# Design review: a helical minibinder against a DUF3168 domain-containing protein

The starting design is a 92-residue helical minibinder that lays its first helix across the strands of its target, a DUF3168 domain-containing protein from unclassified Gemmatimonadota.

Target sequence: MFTVWSRKDVSHFSGVLPTAVDSVWRIVPIAFQSLHFPGAPSVYPDERVYLTPYLKIEQRLYEGEPNSLYLNCGFTSVGEPAADVYRVTFAMIARLLPHSAGGTEVDIVVDGTAQNMVERQAPVRCTGTGKLETAVFQILQDSLRVHH

Starting design: SELENIIDKKLHYINANIIFAEGDDNPDIRKLAAKLRKKYEKTYAFYSKVYEDEDIDYTDEELESHLEDLLESFEKLKKDFKKFKKEVKALQ

This is the structural model for those sequences.
Amino acid sequence: MFTVWSRKDVSHFSGVLPTAVDSVWRIVPIAFQSLHFPGAPSVYPDERVYLTPYLKIEQRLYEGEPNSLYLNCGFTSVGEPAADVYRVTFAMIARLLPHSAGGTEVDIVVDGTAQNMVERQAPVRCTGTGKLETAVFQILQDSLRVHH
Amino acid sequence: SELENIIDKKLHYINANIIFAEGDDNPDIRKLAAKLRKKYEKTYAFYSKVYEDEDIDYTDEELESHLEDLLESFEKLKKDFKKFKKEVKALQ
Repeated sequence: MFTVWSRKDVSHFSGVLPTAVDSVWRIVPIAFQSLHFPGAPSVYPDERVYLTPYLKIEQRLYEGEPNSLYLNCGFTSVGEPAADVYRVTFAMIARLLPHSAGGTEVDIVVDGTAQNMVERQAPVRCTGTGKLETAVFQILQDSLRVHH
Repeated sequence: SELENIIDKKLHYINANIIFAEGDDNPDIRKLAAKLRKKYEKTYAFYSKVYEDEDIDYTDEELESHLEDLLESFEKLKKDFKKFKKEVKALQ
């Protein structure tokens, strides 16, 4: 039985910063920029959501690293990670929620698709492995100088 | 195209909300997410057929029919999404 791993492992990354929501809100775009996401994110201030543009990966997301390190798109029929073989498009979503004691809960999600460009097949969904999500959270933490 | 971008951005936003709800501690919210996920996947399949399968030789009539199916499914999904957001808020 093939599991749609992206659906079952779509646990967004969630972490808590002791910093007020408005302060975290202002630096989220900087975190995306530090990870080299092109373009300005879409902003939903009432919901406290940032949504990056979709990024089409031409070859590799980061030079020297396989895409499957960051994205789970399942496997090809011959067992290769689809993220390393198919054409991948993805975006990042951040949501901020107030947390106790004036802090902020940060929810980070990677959403994408991978498509086999050789055969006529529907695209498959991709999720983050947690590595990009953790990188965003770490940048936020470092930028706010939150060392607990 | 402009229509493609409008639908793509809305599907992206809907999917983000589904993902957040799929990870919710409340099992009733997770159940609502699972229901909306099925409807999202149906609409995404139409979207993919129209916009993401560049190698298919549809006749003009077939493409028009697929686009009509996409638009019908998309409008229903948007209504279900509004209901979903209200139901999730009521459970929080």

Along that helix, binder H12 rests against target L51, Y54 and I93, while binder Y13 meets target Y44 and E47. Binder N15 hydrogen-bonds to target D111, and binder A16, I19 and F20 cover a patch formed by target I93, R95, D107, V109 and D111. From helix 3, binder K85 makes a salt bridge with target E47, while R37 in helix 2 sits near the like charges of target R7 and R125.

All structures and outcomes here are predictions from a structural model, unverified by experiment. Each design is made from and compared with the baseline, the best design so far.

## E54T

Binder E54, a loop residue, only grazes target R87. With threonine in its place, predicted affinity is essentially unchanged. T54 has no lasting contact, and a new salt bridge between binder E41 and target R125 brings no evident benefit. The starting design remains the baseline.

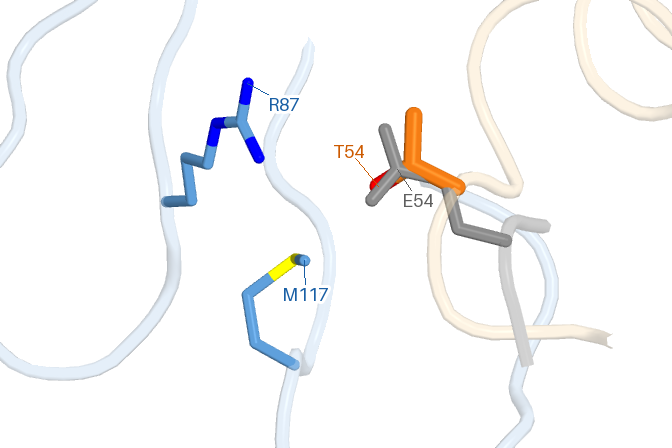
E54T near target R87 and M117, with the old side chain in gray, the new one in orange and target residues in blue. These views use one predicted model apiece and draw its polar contacts as dashes; the description keeps to bonds found in a majority of the models.

## F20M

On helix 1, binder F20 lies against target I93, R95, D107 and V109. Methionine comes out level in the prediction and is not kept. It reaches the same residues, which suggests that a flexible nonpolar chain can stand in for the ring.

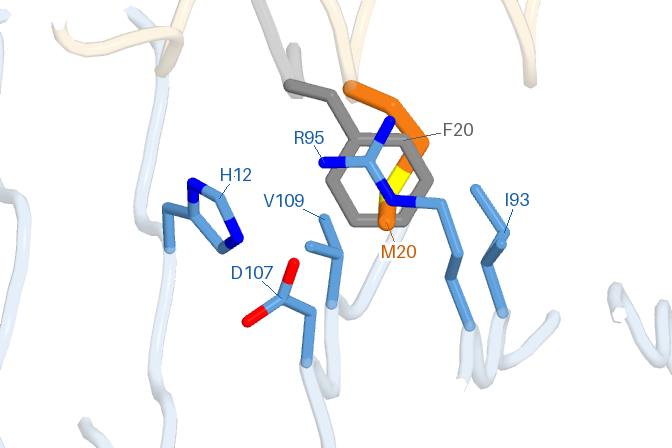
F20M among target I93, R95, D107 and V109.

## D55K

This replacement reverses the charge of binder D55, a loop residue in marginal contact with target R120. The model finds binding about as likely as before, so the baseline stands. K55 finds no steady partner, and the old contact probably contributes little.

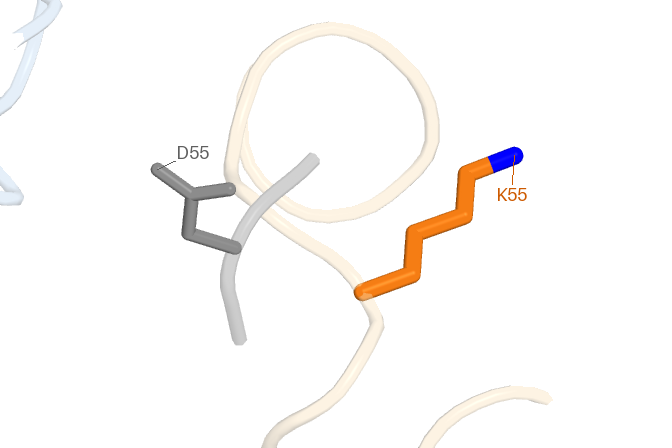
D55K, with the old binder overlaid on the new pose and no target residue close enough to draw.

## D8G

Glycine removes the side chain of binder D8, which brushes target Y54 from helix 1. There is no appreciable predicted gain or loss, and D8 stays. G8 makes no stable contact, while binder E54 picks up a salt bridge with target K56. The aspartate appears dispensable.

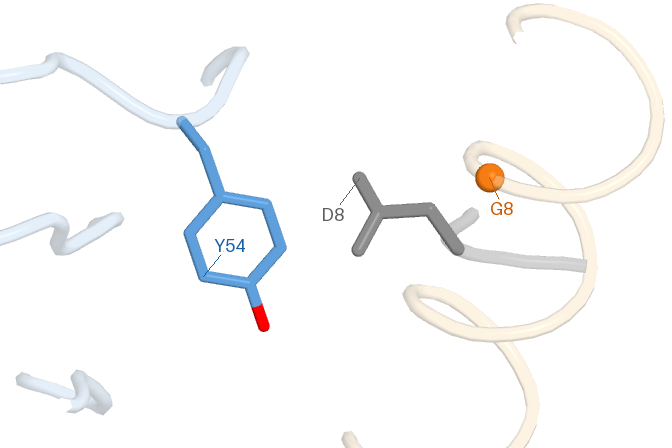
D8G beside target Y54.

## F20H

Histidine replaces binder F20 over target I93, R95, D107 and V109. The result is a large predicted loss, and the baseline is retained. The model cannot place this binder with confidence, so its contacts are unknown. A polar ring may be a poor match for the nonpolar side chains of target I93 and V109.

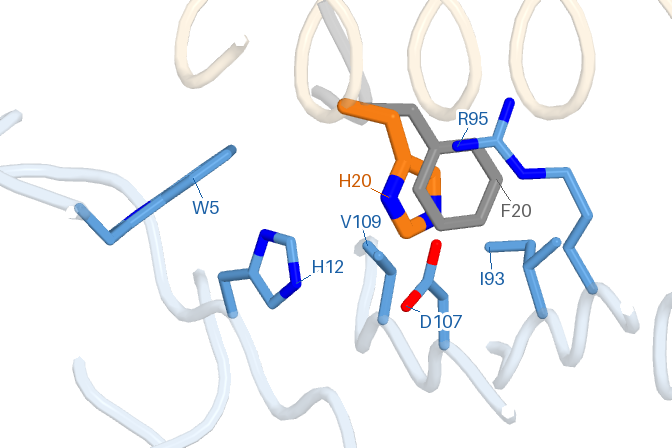
F20H with target residues including I93, R95, D107 and V109.

## Y13H

Binder Y13, on helix 1, leans on target Y44 and hydrogen-bonds to target E47. With histidine there, predicted affinity increases greatly, and Y13H becomes the baseline. H13 preserves those interactions and also nestles against target E47, which gains a hydrogen bond from binder N17. The shorter ring plausibly lets the helix settle closer while still offering the glutamate a polar partner.

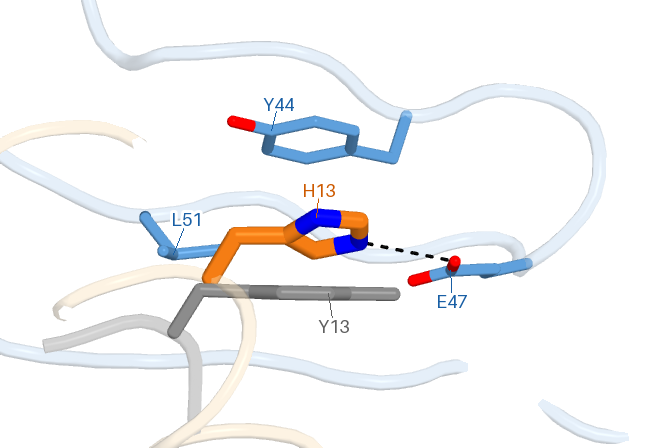
Y13H beside target Y44, E47 and L51.

## F20W

Tryptophan puts a larger ring at binder position 20, where phenylalanine covers target I93, R95, D107 and V109. This design comes out far behind in the prediction and is dropped. W20 touches target V49, I93, A94 and R95, leaving D107 and V109. Its bulk probably cannot sit comfortably between helix and strands.

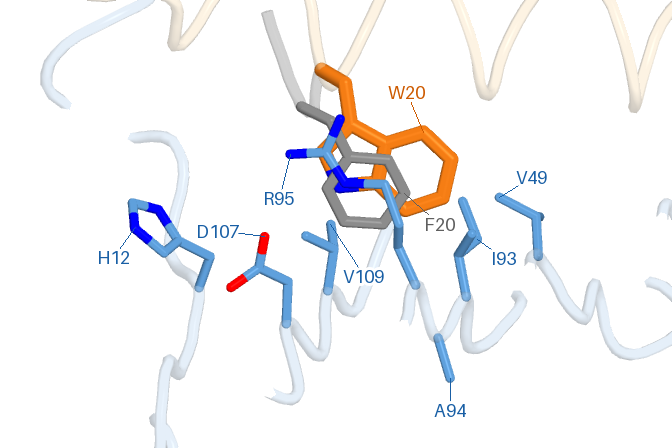
F20W among target V49, I93, A94, R95, D107 and V109.

## N15E

Binder N15, the helix 1 hydrogen-bond partner of target D111, becomes glutamate. The replacement is predicted to diminish binding, so asparagine stays. E15 forms a salt bridge with target R125 but also brings a negative charge close to target D111. That repulsion, together with the lost hydrogen bond, likely outweighs the new pairing.

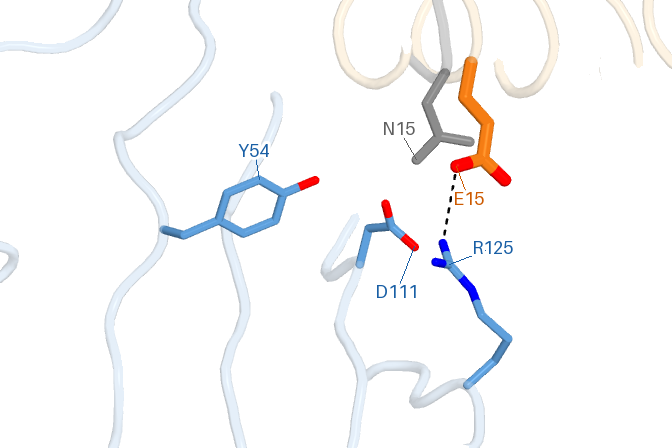
N15E near target Y54, D111 and R125.

## R30H

Binder R30 sits on helix 2 without a consistent target contact. Histidine leaves predicted binding much the same and is not adopted. H30 is equally unengaged, which may explain the indifference, although binder K85 now rests against target E47.

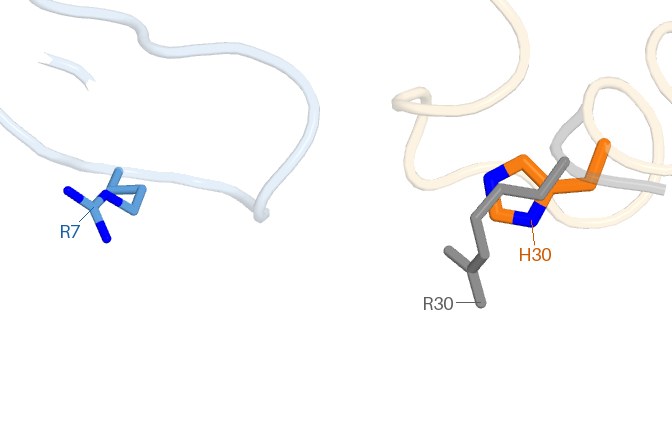
R30H with target R7.

## F20L

Leucine replaces the ring of binder F20, which contacts target I93, R95, D107 and V109. This brings a predicted gain, making Y13H/F20L the baseline. L20 touches only target I93 and R95. Binder I19 takes over from binder H12 in contacting target I93, and binder K85 settles against target E47. A compact nonpolar side chain may let the neighbouring residues seat better, even though it covers less surface itself.

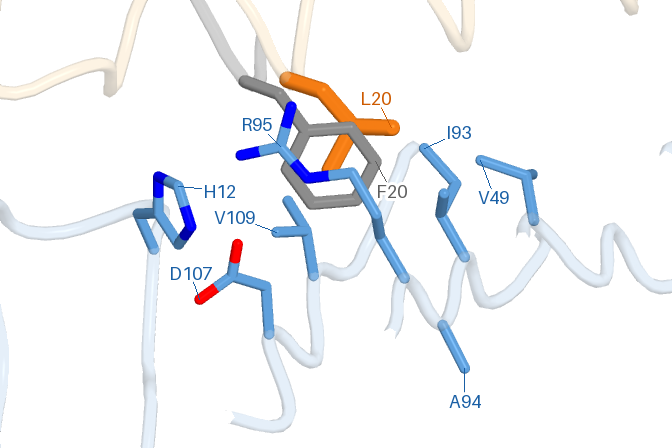
F20L among target V49, I93, R95, D107 and V109.

## E22S

Serine replaces binder E22, a helix 1 residue with no regular partner on the target. Predicted affinity holds steady, and the baseline does not change. S22 also stays out of the interface, so this side chain probably matters little to recognition.

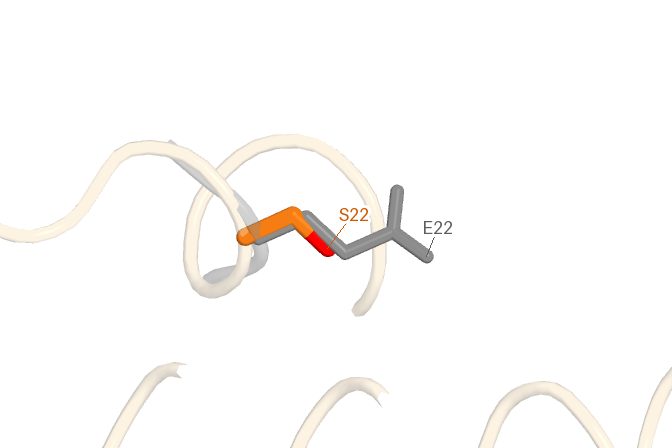
E22S, with no target residue near enough to show.

## H13M

Binder H13 fits against target Y44 and E47 and hydrogen-bonds to the latter. With methionine, the design is far less likely to bind, by the model, and is set aside. M13 touches both residues but loses the hydrogen bond, and the pose shifts. Binder H12 loses its hydrogen bonds to target T52 and Y54, and binder A16 leaves target L51. A backbone hydrogen bond between binder K9 and target Y44 appears, as does contact between binder L20 and target V109. The polar ring at position 13 may help hold the helix in register.

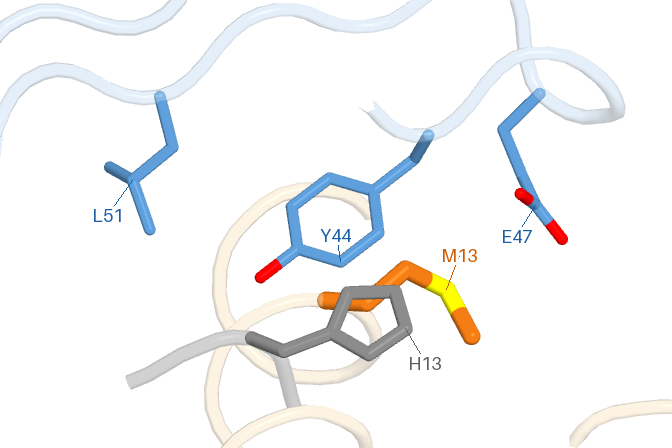
H13M beside target Y44, E47 and L51.

## H12L

On helix 1, binder H12 contacts target L51 and Y54, with hydrogen bonds to Y54 and the backbone of target T52. Predicted affinity decreases sharply with leucine, and the baseline stands. L12 lies against target L51, Y54 and A91 without those bonds, and binder I19 loses touch with target I93. The site may disfavor a wholly nonpolar side chain.

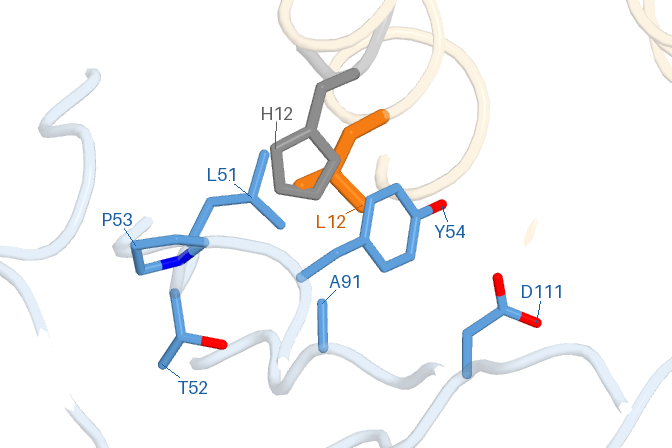
H12L among target L51, T52, Y54 and A91.

## D55N

In the current baseline, binder loop residue D55 rests on target R120 and forms a salt bridge with it. Neutral asparagine comes out about even in the prediction and is not carried forward. N55 has no persistent contact, suggesting that this peripheral charge pair adds little, as is common for salt bridges exposed to water.

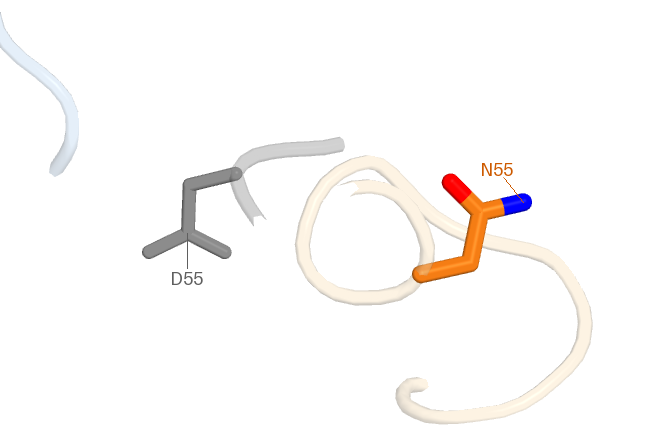
D55N, with the old binder superimposed on the new pose and no target residue within drawing range.

## H12E

Glutamate replaces binder H12, which touches target L51 and Y54 and hydrogen-bonds to Y54 and the T52 backbone. The replacement is predicted to boost binding, and the baseline becomes H12E/Y13H/F20L.

E12 simply lies against target Y54, so lost hydrogen bonds alone cannot account for the leucine result. Elsewhere, binder D24 gains a salt bridge with target R95, and binder L20 reaches target V49. At target E47, binder N17 trades its hydrogen bond for close packing, while binder H13 retains only its hydrogen bond. Binder A16 leaves target L51. The benefit may come from this wider adjustment, since the glutamate's own contacts do not explain it.

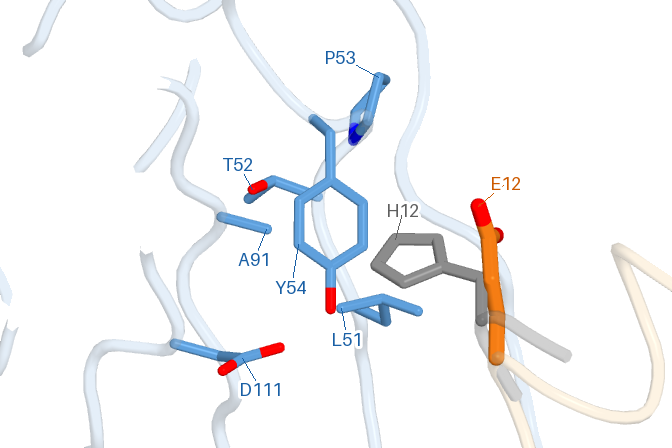
H12E among target L51, T52, Y54 and A91.

## L20F

Phenylalanine returns to binder position 20, where leucine now touches target V49, I93 and R95. The predicted loss is large, so leucine stays. F20 additionally reaches target A94, D107 and V109, binder E12 meets target L51, and binder I19 forms a backbone hydrogen bond with target H12. However, the salt bridge from binder D24 to target R95 disappears, and binder I19 and Q92 leave target I93 and L97, respectively. The ring seems to make its extra contacts at the expense of the wider fit.

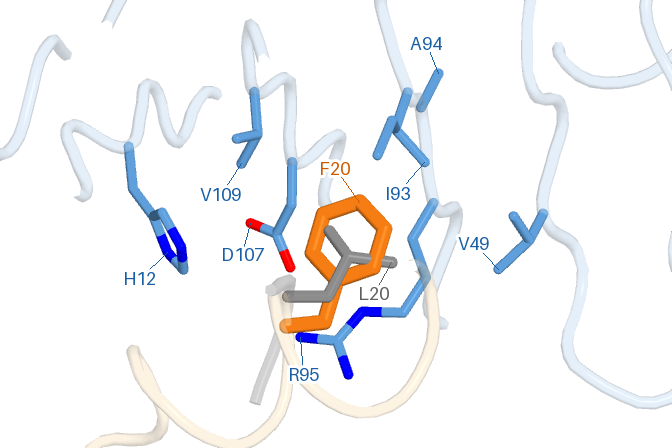
L20F among target V49, I93, A94, R95, D107 and V109.

## H13K

Lysine replaces binder H13, which sits against target Y44 and hydrogen-bonds to target E47. The design falls far behind in the prediction and is not kept. K13 touches both residues and even forms a salt bridge with E47. Binder E12 moves from target Y54 to L51, and binder D25 meets target W5. A complementary charge on a flexible chain apparently cannot reproduce the geometry of histidine.

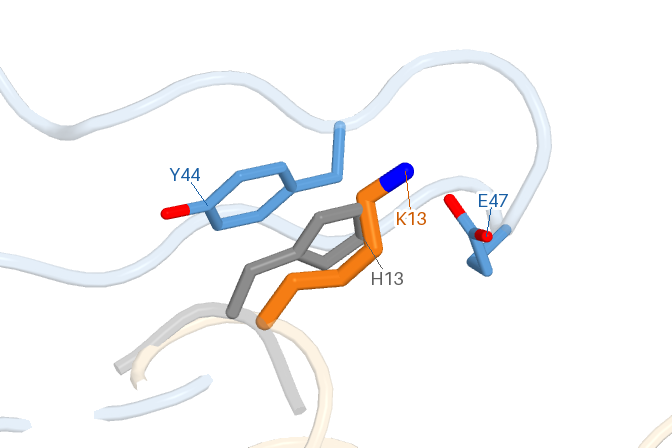
H13K beside target Y44 and E47.

## H13F

Phenylalanine offers a different ring in place of binder H13, the partner of target Y44 and E47. Predicted affinity decreases steeply, and histidine remains. F13 contacts both residues but cannot supply the hydrogen bond. Binder N17, L20 and D24 also lose their links to target E47, V49 and R95, respectively. Aromatic character alone appears insufficient here.

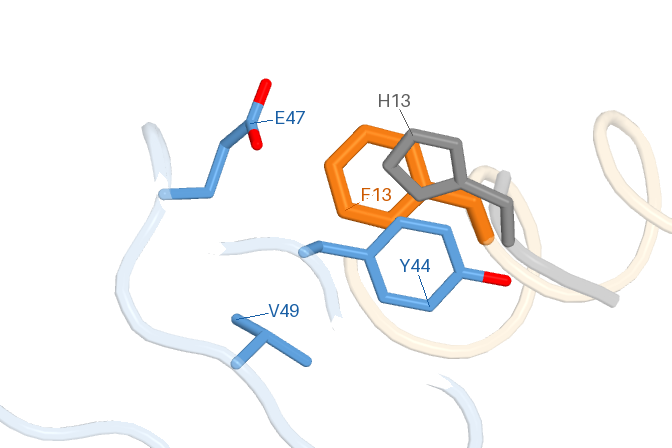
H13F near target Y44, E47 and V49.

## Y44D

The binder's own Y44, on helix 2, rests against target F2. Replacing it with aspartate makes no real difference to predicted binding, and the baseline is unchanged. D44 does not maintain the contact, which suggests that this aromatic pairing is incidental.

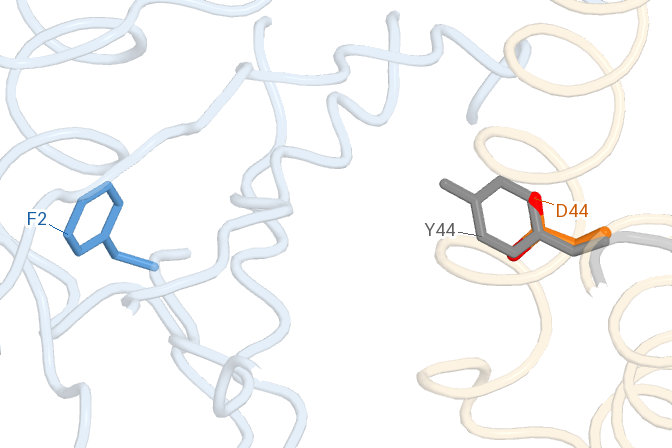
Binder Y44D beside target F2.

## H12E/Y13H/F20L

The best design overall carries H12E/Y13H/F20L. It comes out far ahead of the starting design in the prediction, and its interface is modelled with confidence.

Final design: SELENIIDKKLEHINANIILAEGDDNPDIRKLAAKLRKKYEKTYAFYSKVYEDEDIDYTDEELESHLEDLLESFEKLKKDFKKFKKEVKALQ

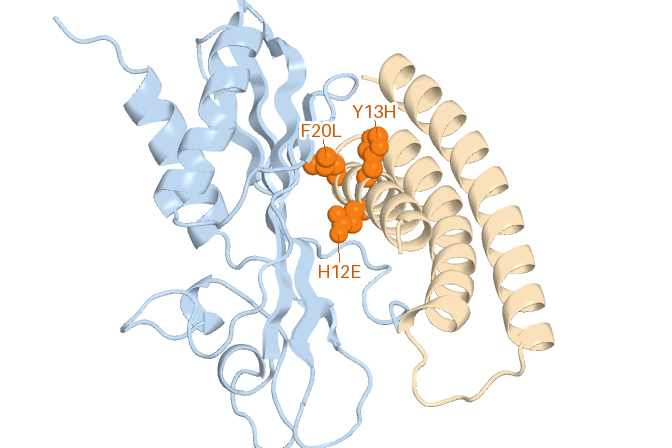
The whole final complex, with the target in pale blue, the binder in pale orange and the H12E/Y13H/F20L side chains as orange spheres.

## What this target wants from a binder

The predictions favor an interface carried by helix 1, with a compact nonpolar centre and polar residues around it. Binder A16, I19 and L20 gather on target I93, extending to target V49, R95, V109 and D111. At position 20, leucine is preferred. Methionine only matches phenylalanine, while bulky tryptophan and polar histidine bring large predicted losses.

At binder position 13, the model favors histidine, a small ring that can lie against target Y44 while hydrogen-bonding to target E47. Tyrosine, methionine, lysine and phenylalanine all fall far behind it. Position 12, beside target Y54, does best with glutamate, then histidine, and poorly with leucine. At position 15, neutral asparagine is favored over an acid next to target D111.

Salt bridges from binder D24 to target R95 and from binder K85 to target E47 flank this centre, though neither is tested directly. The replacements tried at binder positions 8, 22, 30, 44, 54 and 55 have little predicted effect. Above all, the predictions argue against adding bulk at position 20, giving up histidine at 13, making 12 nonpolar or putting a negative charge at 15, even when the new side chain gains contacts.